The target is the gammaproteobacterial UPF0235 protein BegalDRAFT_0095: MTFYRWDGADLILSVHVQPRASQTNIVGVHQDRLKIRTTATPVDGQANAELIKLLAKTFGVAKSHITLLQGDTSREKRFKIQSPRQLPPFIEKNE

The starting binder is an antibody Fv: VH: EVQLLESGGGLVQPGGSLRLSCAASGIDLNSSRFIYWVRQAPGKGLEWIGSITLGFIIITYYADSAKGRFTISRDNSKNTLYLQMNSLRAEDTAVYYCARYEQGIGFAMDLWGQGTLVTVSS VL: DIQMTQSPSSLSASVGDRVTITCQASESVSNNFLAWYQQKPGKAPKLLIYRASRLYSGVPSRFSGSGSGTDFTLTISSLQPEDFATYYCQQFSISSNLMATFGGGTKVEIK

The site centres on the target's C-terminal loop, from Leu87 to Glu95, and extends to its N-terminus and the strand from Ile26 to Val29. Binder residues are marked VH or VL, and numbering is sequential along each chain. Each mutant is compared with the baseline, the best design so far. All structures and effects on binding are computed, not measured.

What does VH I57V do, shortening a CDR-H2 isoleucine that rests on target Pro88 and Phe90? Predicted binding is about the same, and the baseline stays. Valine keeps target Phe90 and trades Pro88 for Ile26, apparently an even exchange.

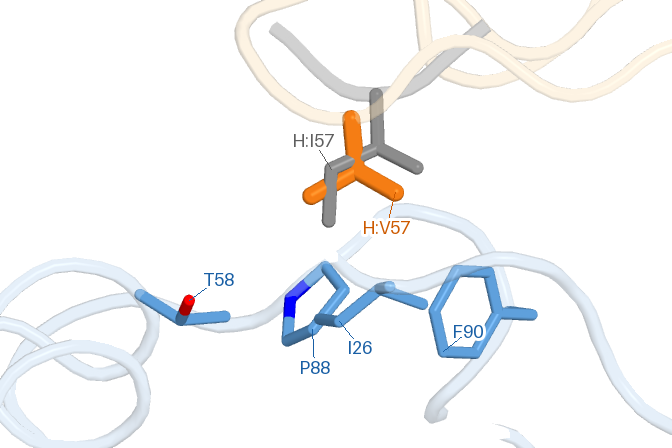
VH I57V is shown with the old side chain in gray, the new one in orange, and target Ile26, Thr58, Pro88 and Phe90 in blue. Dashes in these pictures mark polar contacts in a single prediction; the text goes by what most predictions agree on, which may be fewer bonds.

How about VH I57L, which moves the branch point of that same side chain against target Pro88 and Phe90? The prediction hardly moves, so isoleucine remains. Leucine also meets target Ile26 and Phe90, while elsewhere VL Arg51 and Arg54 lose their salt bridges to target Glu95.

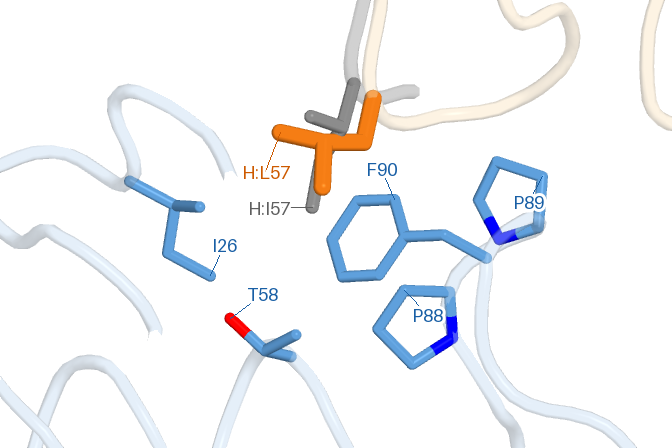
VH I57L appears with target Ile26, Thr58, Pro88, Pro89 and Phe90.

VH Phe34 in CDR-H1 lies against target Pro89 and Phe90, so what follows from F34N? Predicted binding is far weaker, and the swap is dropped. No reliable bound structure emerges, but a small polar amide probably cannot replace a ring on this hydrophobic patch.

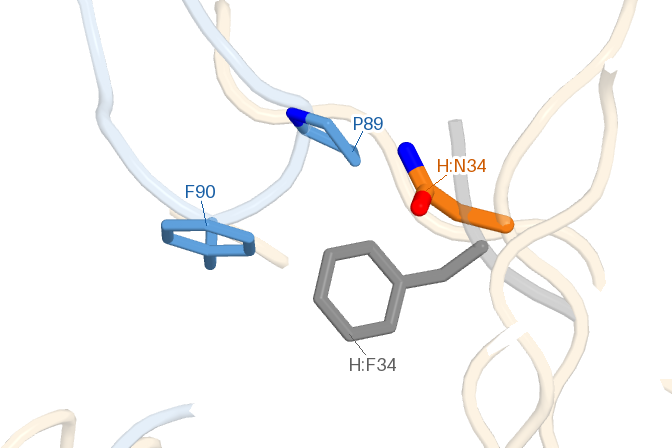
VH F34N is overlaid on the baseline pose beside target Pro89 and Phe90.

And if VH F34W enlarges the ring that touches target Pro89 and Phe90? The mutant is predicted to bind about equally well and is not adopted. Tryptophan preserves both contacts and hydrogen-bonds to the backbone of target Pro89, though some packing is lost nearby. Either aromatic ring seems to cover the patch.

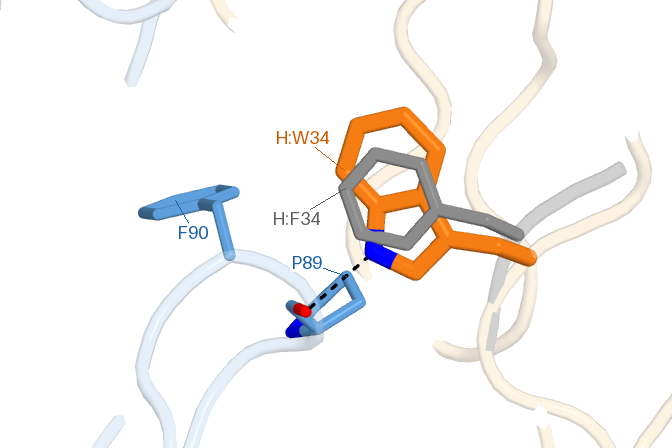
VH F34W is drawn with target Pro89 and Phe90.

Does VH I35M matter, at a CDR-H1 position with no consistent target contact? Predicted binding is essentially unchanged, and the baseline stands. Methionine does not engage the target either, which likely explains the tie.

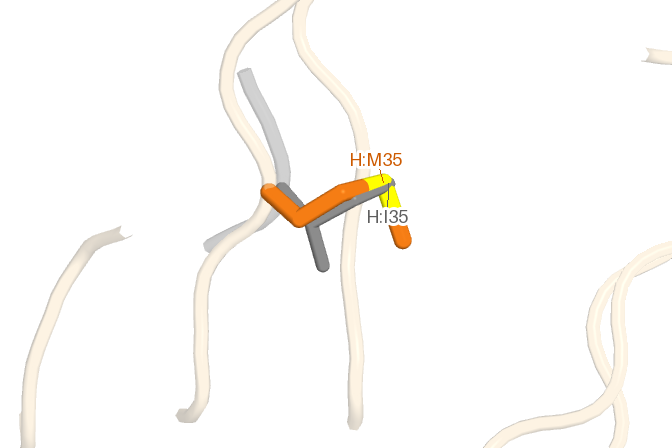
VH I35M is shown with no target residue near enough to draw.

What happens when VH I105P and G106A in CDR-H3 join VL F33G in CDR-L1? The VH Gly106 backbone hydrogen-bonds to target Glu92, VH Ile105 grazes that glutamate, and VL Phe33 brushes both it and target Tyr4. The mutant is predicted to bind far worse and is discarded. Its placement is uncertain. Proline and alanine may distort CDR-H3, but no single swap can be blamed.

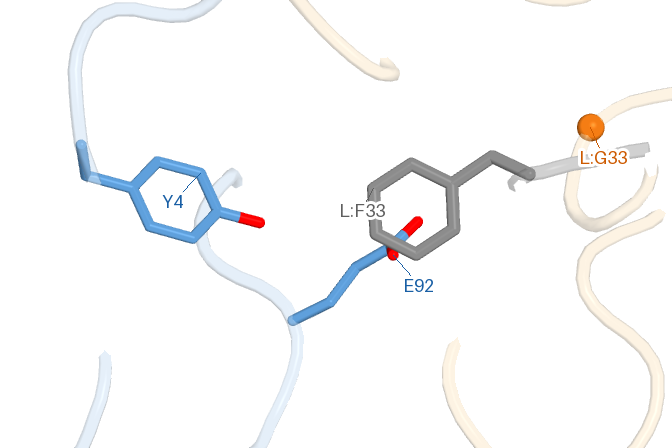
VL F33G appears beside target Tyr4 and Glu92.

How does VH I59Y fare, where a CDR-H2 isoleucine covers target Val27, Gly28 and Phe90? Predicted binding is weaker, so isoleucine stays. Tyrosine retains those contacts and hydrogen-bonds to the backbone of target Ile26 and Val27, while VH Tyr101 stops packing against target Glu92. The contacts do not clearly explain the decline, though the bulkier ring may be hard to accommodate.

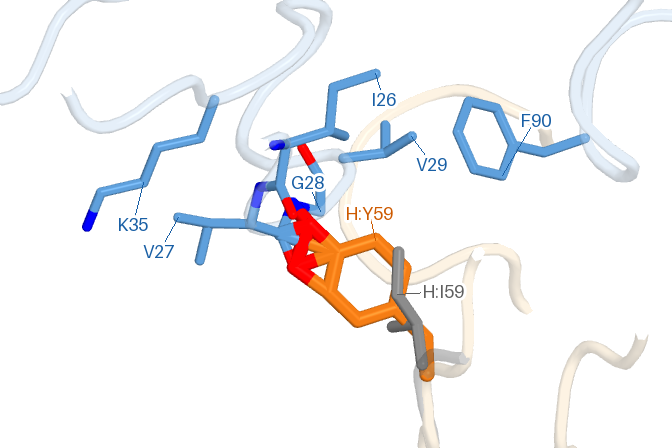
VH I59Y is shown with target Ile26 through Val29, Lys35 and Phe90.

What comes of combining VH I57T, VH F107P and VL L98F? The old residues all touch target Phe90, and also reach target Pro88, Glu92 and Val29, respectively. This mutant is predicted to bind worse and is set aside. Without a dependable model of the complex, one can only suspect that the swaps together disrupt the hydrophobic surroundings of target Phe90.

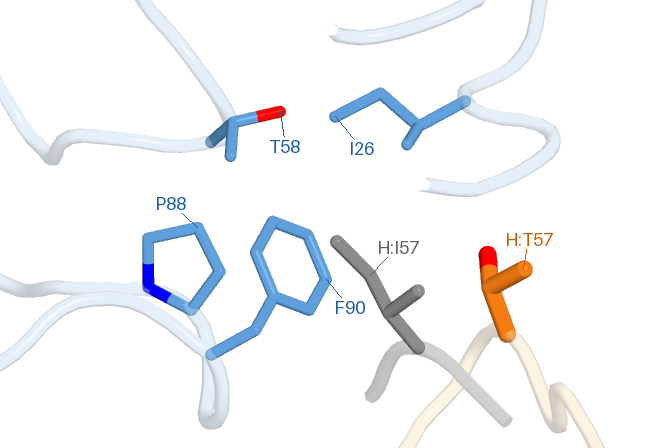
VH I57T is superimposed on the baseline pose with target Ile26, Thr58, Pro88 and Phe90.

In CDR-L3, VL Ser95 hydrogen-bonds to target Asp32 and the backbone of target Met1, so what does S95D change? Predicted binding holds level, and serine is retained. Aspartate bonds instead with target Thr2, Phe3 and Gln31, suggesting that one polar network substitutes for another.

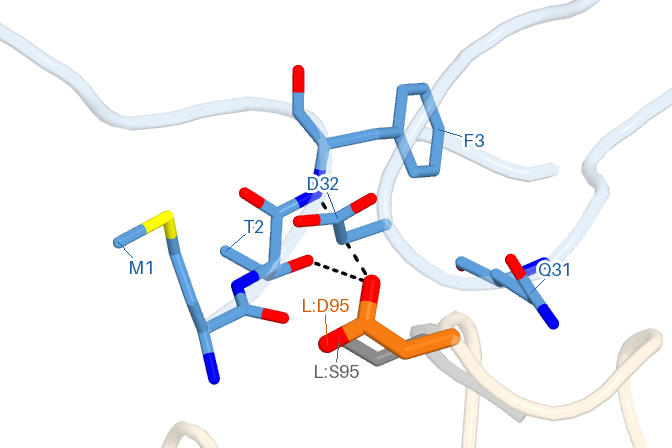
VL S95D is drawn among target Met1, Thr2, Phe3, Gln31 and Asp32.

What about VH I105T, at a CDR-H3 position that only grazes target Glu92? Predicted binding is stronger, and this mutant becomes the baseline. Threonine makes just as little contact, but VH Gln103 now packs against target Glu92 and Lys93, and VH Phe56 against target Gln86. The benefit may be indirect, with a smaller, more polar side chain helping the loop settle.

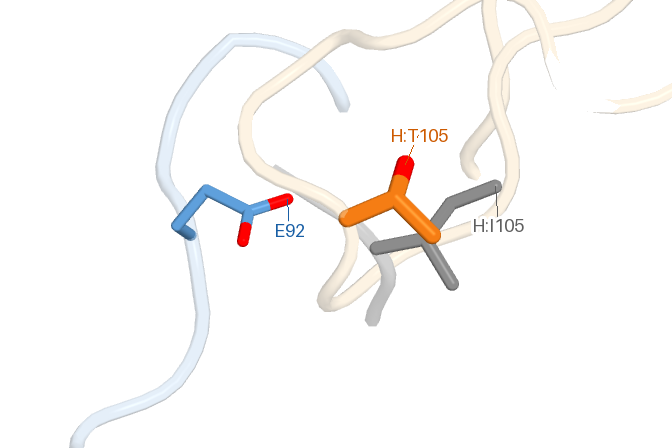
VH I105T appears next to target Glu92.

How does VL N97G turn out, removing a CDR-L3 asparagine that hydrogen-bonds to target His30? The predicted effect is negligible, leaving the baseline in place. Glycine loses the bond and merely skims target Val29, so that bond probably contributes little overall.

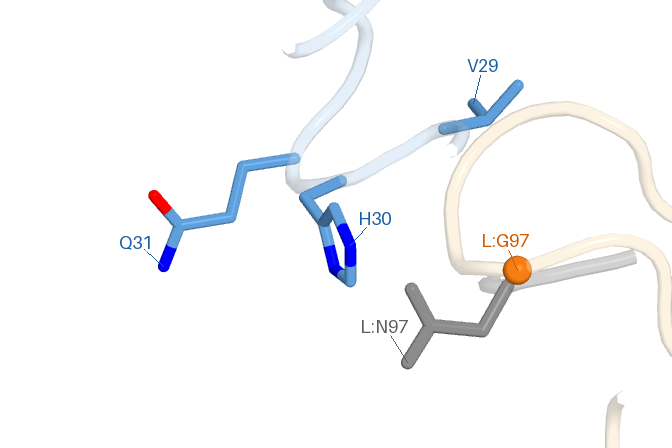
VL N97G is shown near target Val29, His30 and Gln31.

And when VL N97G comes with VL I94L and VH L54I? Beforehand, VL Asn97 bonds to target His30, VL Ile94 leans on target Phe3 and Tyr4, and VH Leu54 in CDR-H2 scarcely reaches target Pro89. The mutant is predicted to bind better, and all three swaps enter the baseline. VL Leu94 extends its packing to target Thr2, and the VH Thr105 backbone now bonds to target Glu92, while VH Ile54 and VL Gly97 make only marginal contact. A better fit at the target's N-terminus is plausible, but the credit cannot be divided.

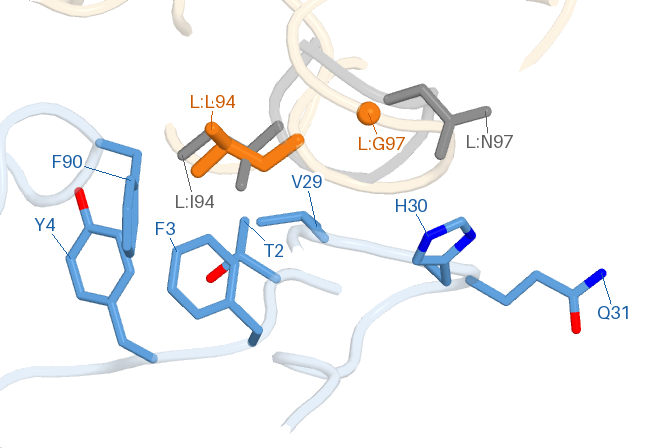
VL I94L and N97G appear with target Thr2 through Tyr4, Val29 through Gln31, and Phe90.

What does VH F107Y do, adding a hydroxyl to a CDR-H3 ring that sits against target Phe90, Ile91 and Glu92? Stronger predicted binding makes this the new baseline. Tyrosine still packs against target Phe90 and Glu92, and hydrogen-bonds to their backbone and to target Tyr4. VL Arg51 gains contacts with target Glu92 and Lys93, although CDR-H1 loses some with Pro88 and Pro89. The swap likely satisfies nearby polar groups while preserving the ring's fit.

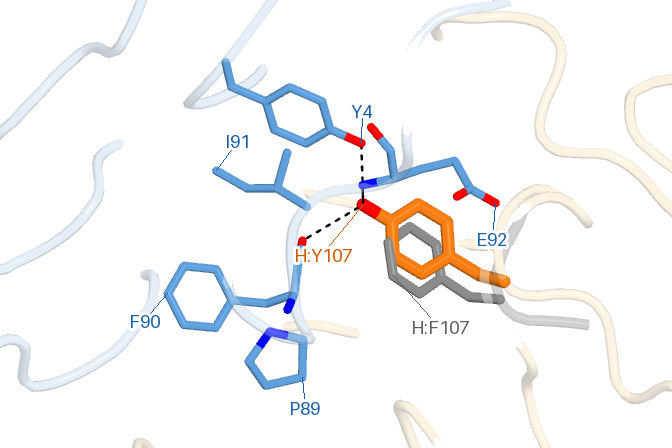
VH F107Y is drawn with target Tyr4 and Pro89 through Glu92.

What results from VH I54L, Y101R and Q103R together? VH Ile54 lightly touches target Pro89, while in CDR-H3, VH Tyr101 packs against and hydrogen-bonds to target Glu92, and VH Gln103 rests on target Lys93. Predicted binding is much weaker, and none of the swaps is kept. VH Arg101 forms a salt bridge with target Glu92 and both arginines bond to the target backbone, but VH Arg33 loses its hold on target Leu87 and Pro89. Crowded positive charges could be responsible, though the swaps are not tested separately.

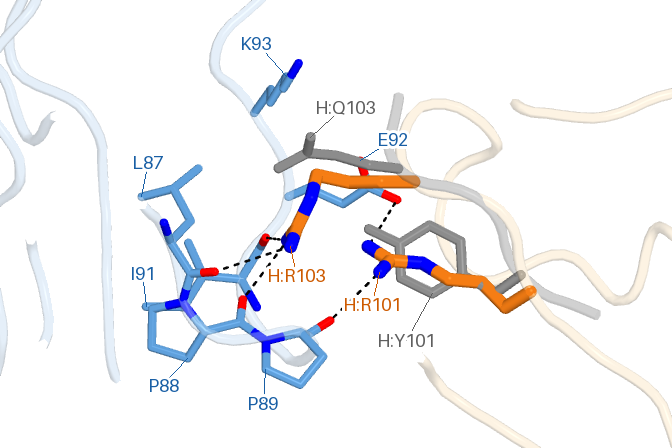
VH Q103R and Y101R are shown with target Leu87 through Pro89 and Ile91 through Lys93.

How does VH I57T do alone, now that the isoleucine contacts target Ile26 and Phe90? It is predicted to bind much like the baseline, which stays. Threonine only brushes target Ile26, but neighbouring VH Phe56 picks up target Pro89 and Phe90, perhaps compensating.

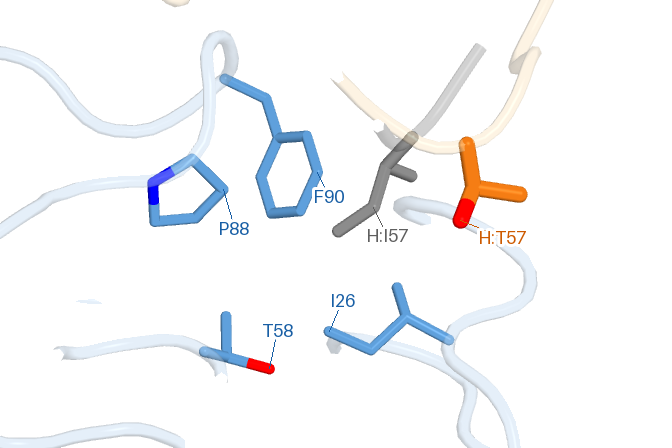
VH I57T appears with target Ile26, Thr58, Pro88 and Phe90.

The backbone of VH Gly106 hydrogen-bonds to target Glu92, so what is the effect of G106N? The mutant is predicted to bind far worse, and glycine remains. The complex cannot be modelled with confidence. This CDR-H3 position may lack room for a side chain or require backbone angles that favor glycine.

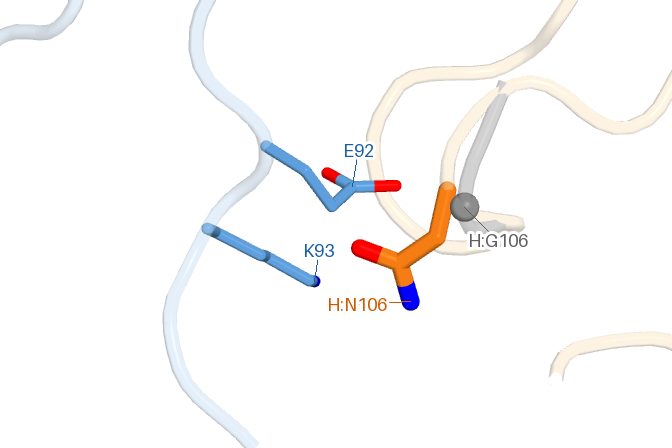
VH G106N is overlaid on the baseline pose beside target Glu92 and Lys93.

And VH G104A, which adds a methyl to another CDR-H3 glycine whose backbone bonds to target Glu92? Predicted binding is far weaker, and the swap is rejected. Alanine loses the bond, VL Phe33 and Arg51 stop packing against target Glu92, and VL Arg51 releases the backbone of target Lys93. Even a methyl seems enough to disturb the fit around the glutamate.

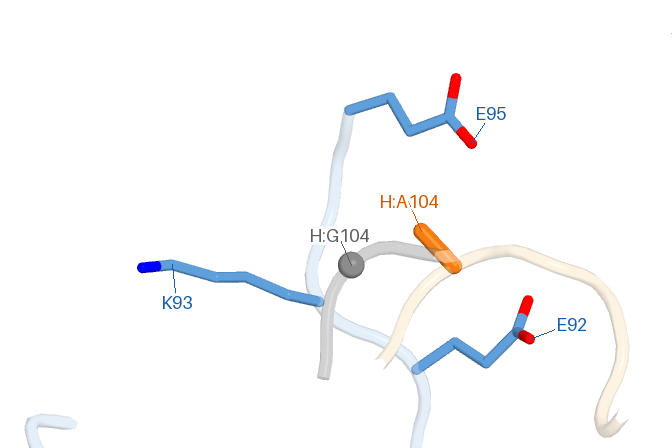
VH G104A is drawn with target Glu92, Lys93 and Glu95.

The best design carries VH L54I, I105T and F107Y with VL I94L and N97G, and is predicted to bind far better than the start: VH: EVQLLESGGGLVQPGGSLRLSCAASGIDLNSSRFIYWVRQAPGKGLEWIGSITIGFIIITYYADSAKGRFTISRDNSKNTLYLQMNSLRAEDTAVYYCARYEQGTGYAMDLWGQGTLVTVSS VL: DIQMTQSPSSLSASVGDRVTITCQASESVSNNFLAWYQQKPGKAPKLLIYRASRLYSGVPSRFSGSGSGTDFTLTISSLQPEDFATYYCQQFSLSSGLMATFGGGTKVEIK

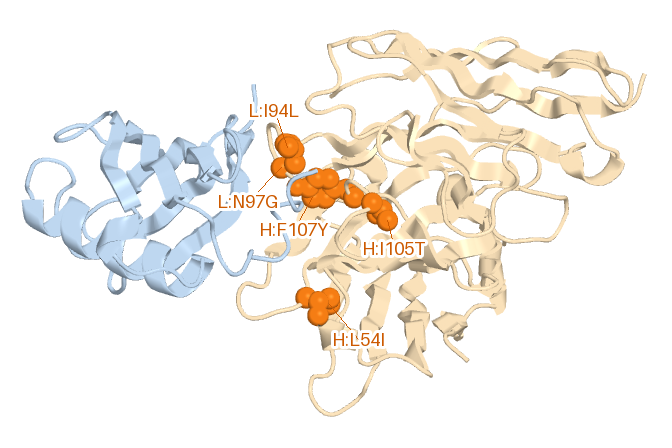
The whole final complex shows the target in pale blue, the binder in pale orange, and the side chains that differ from the start as orange spheres.

What, then, does this target want from a binder? The predictions favor a CDR-H3 that holds target Glu92 through VH Tyr101 and the backbone of VH Gly104, Thr105 and Gly106, with VH Tyr107 supplying both a ring and hydrogen bonds. Around target Phe90 they favor an aromatic residue at VH 34 and isoleucine over tyrosine at VH 59, whereas VH 57 accepts isoleucine, valine, leucine or threonine. In the best model, VH Arg33 bonds to the target loop's backbone, VL Arg51 and Arg54 pair with its glutamates, and hydrophobic VL Leu94 and Leu98 cover the target's N-terminus and Val29.

The predictions argue against adding side chains at VH 104 or 106, placing a small polar residue at VH 34, and the tested combinations that bring proline or extra arginines into CDR-H3. Added hydrogen bonds alone do not ensure stronger predicted binding.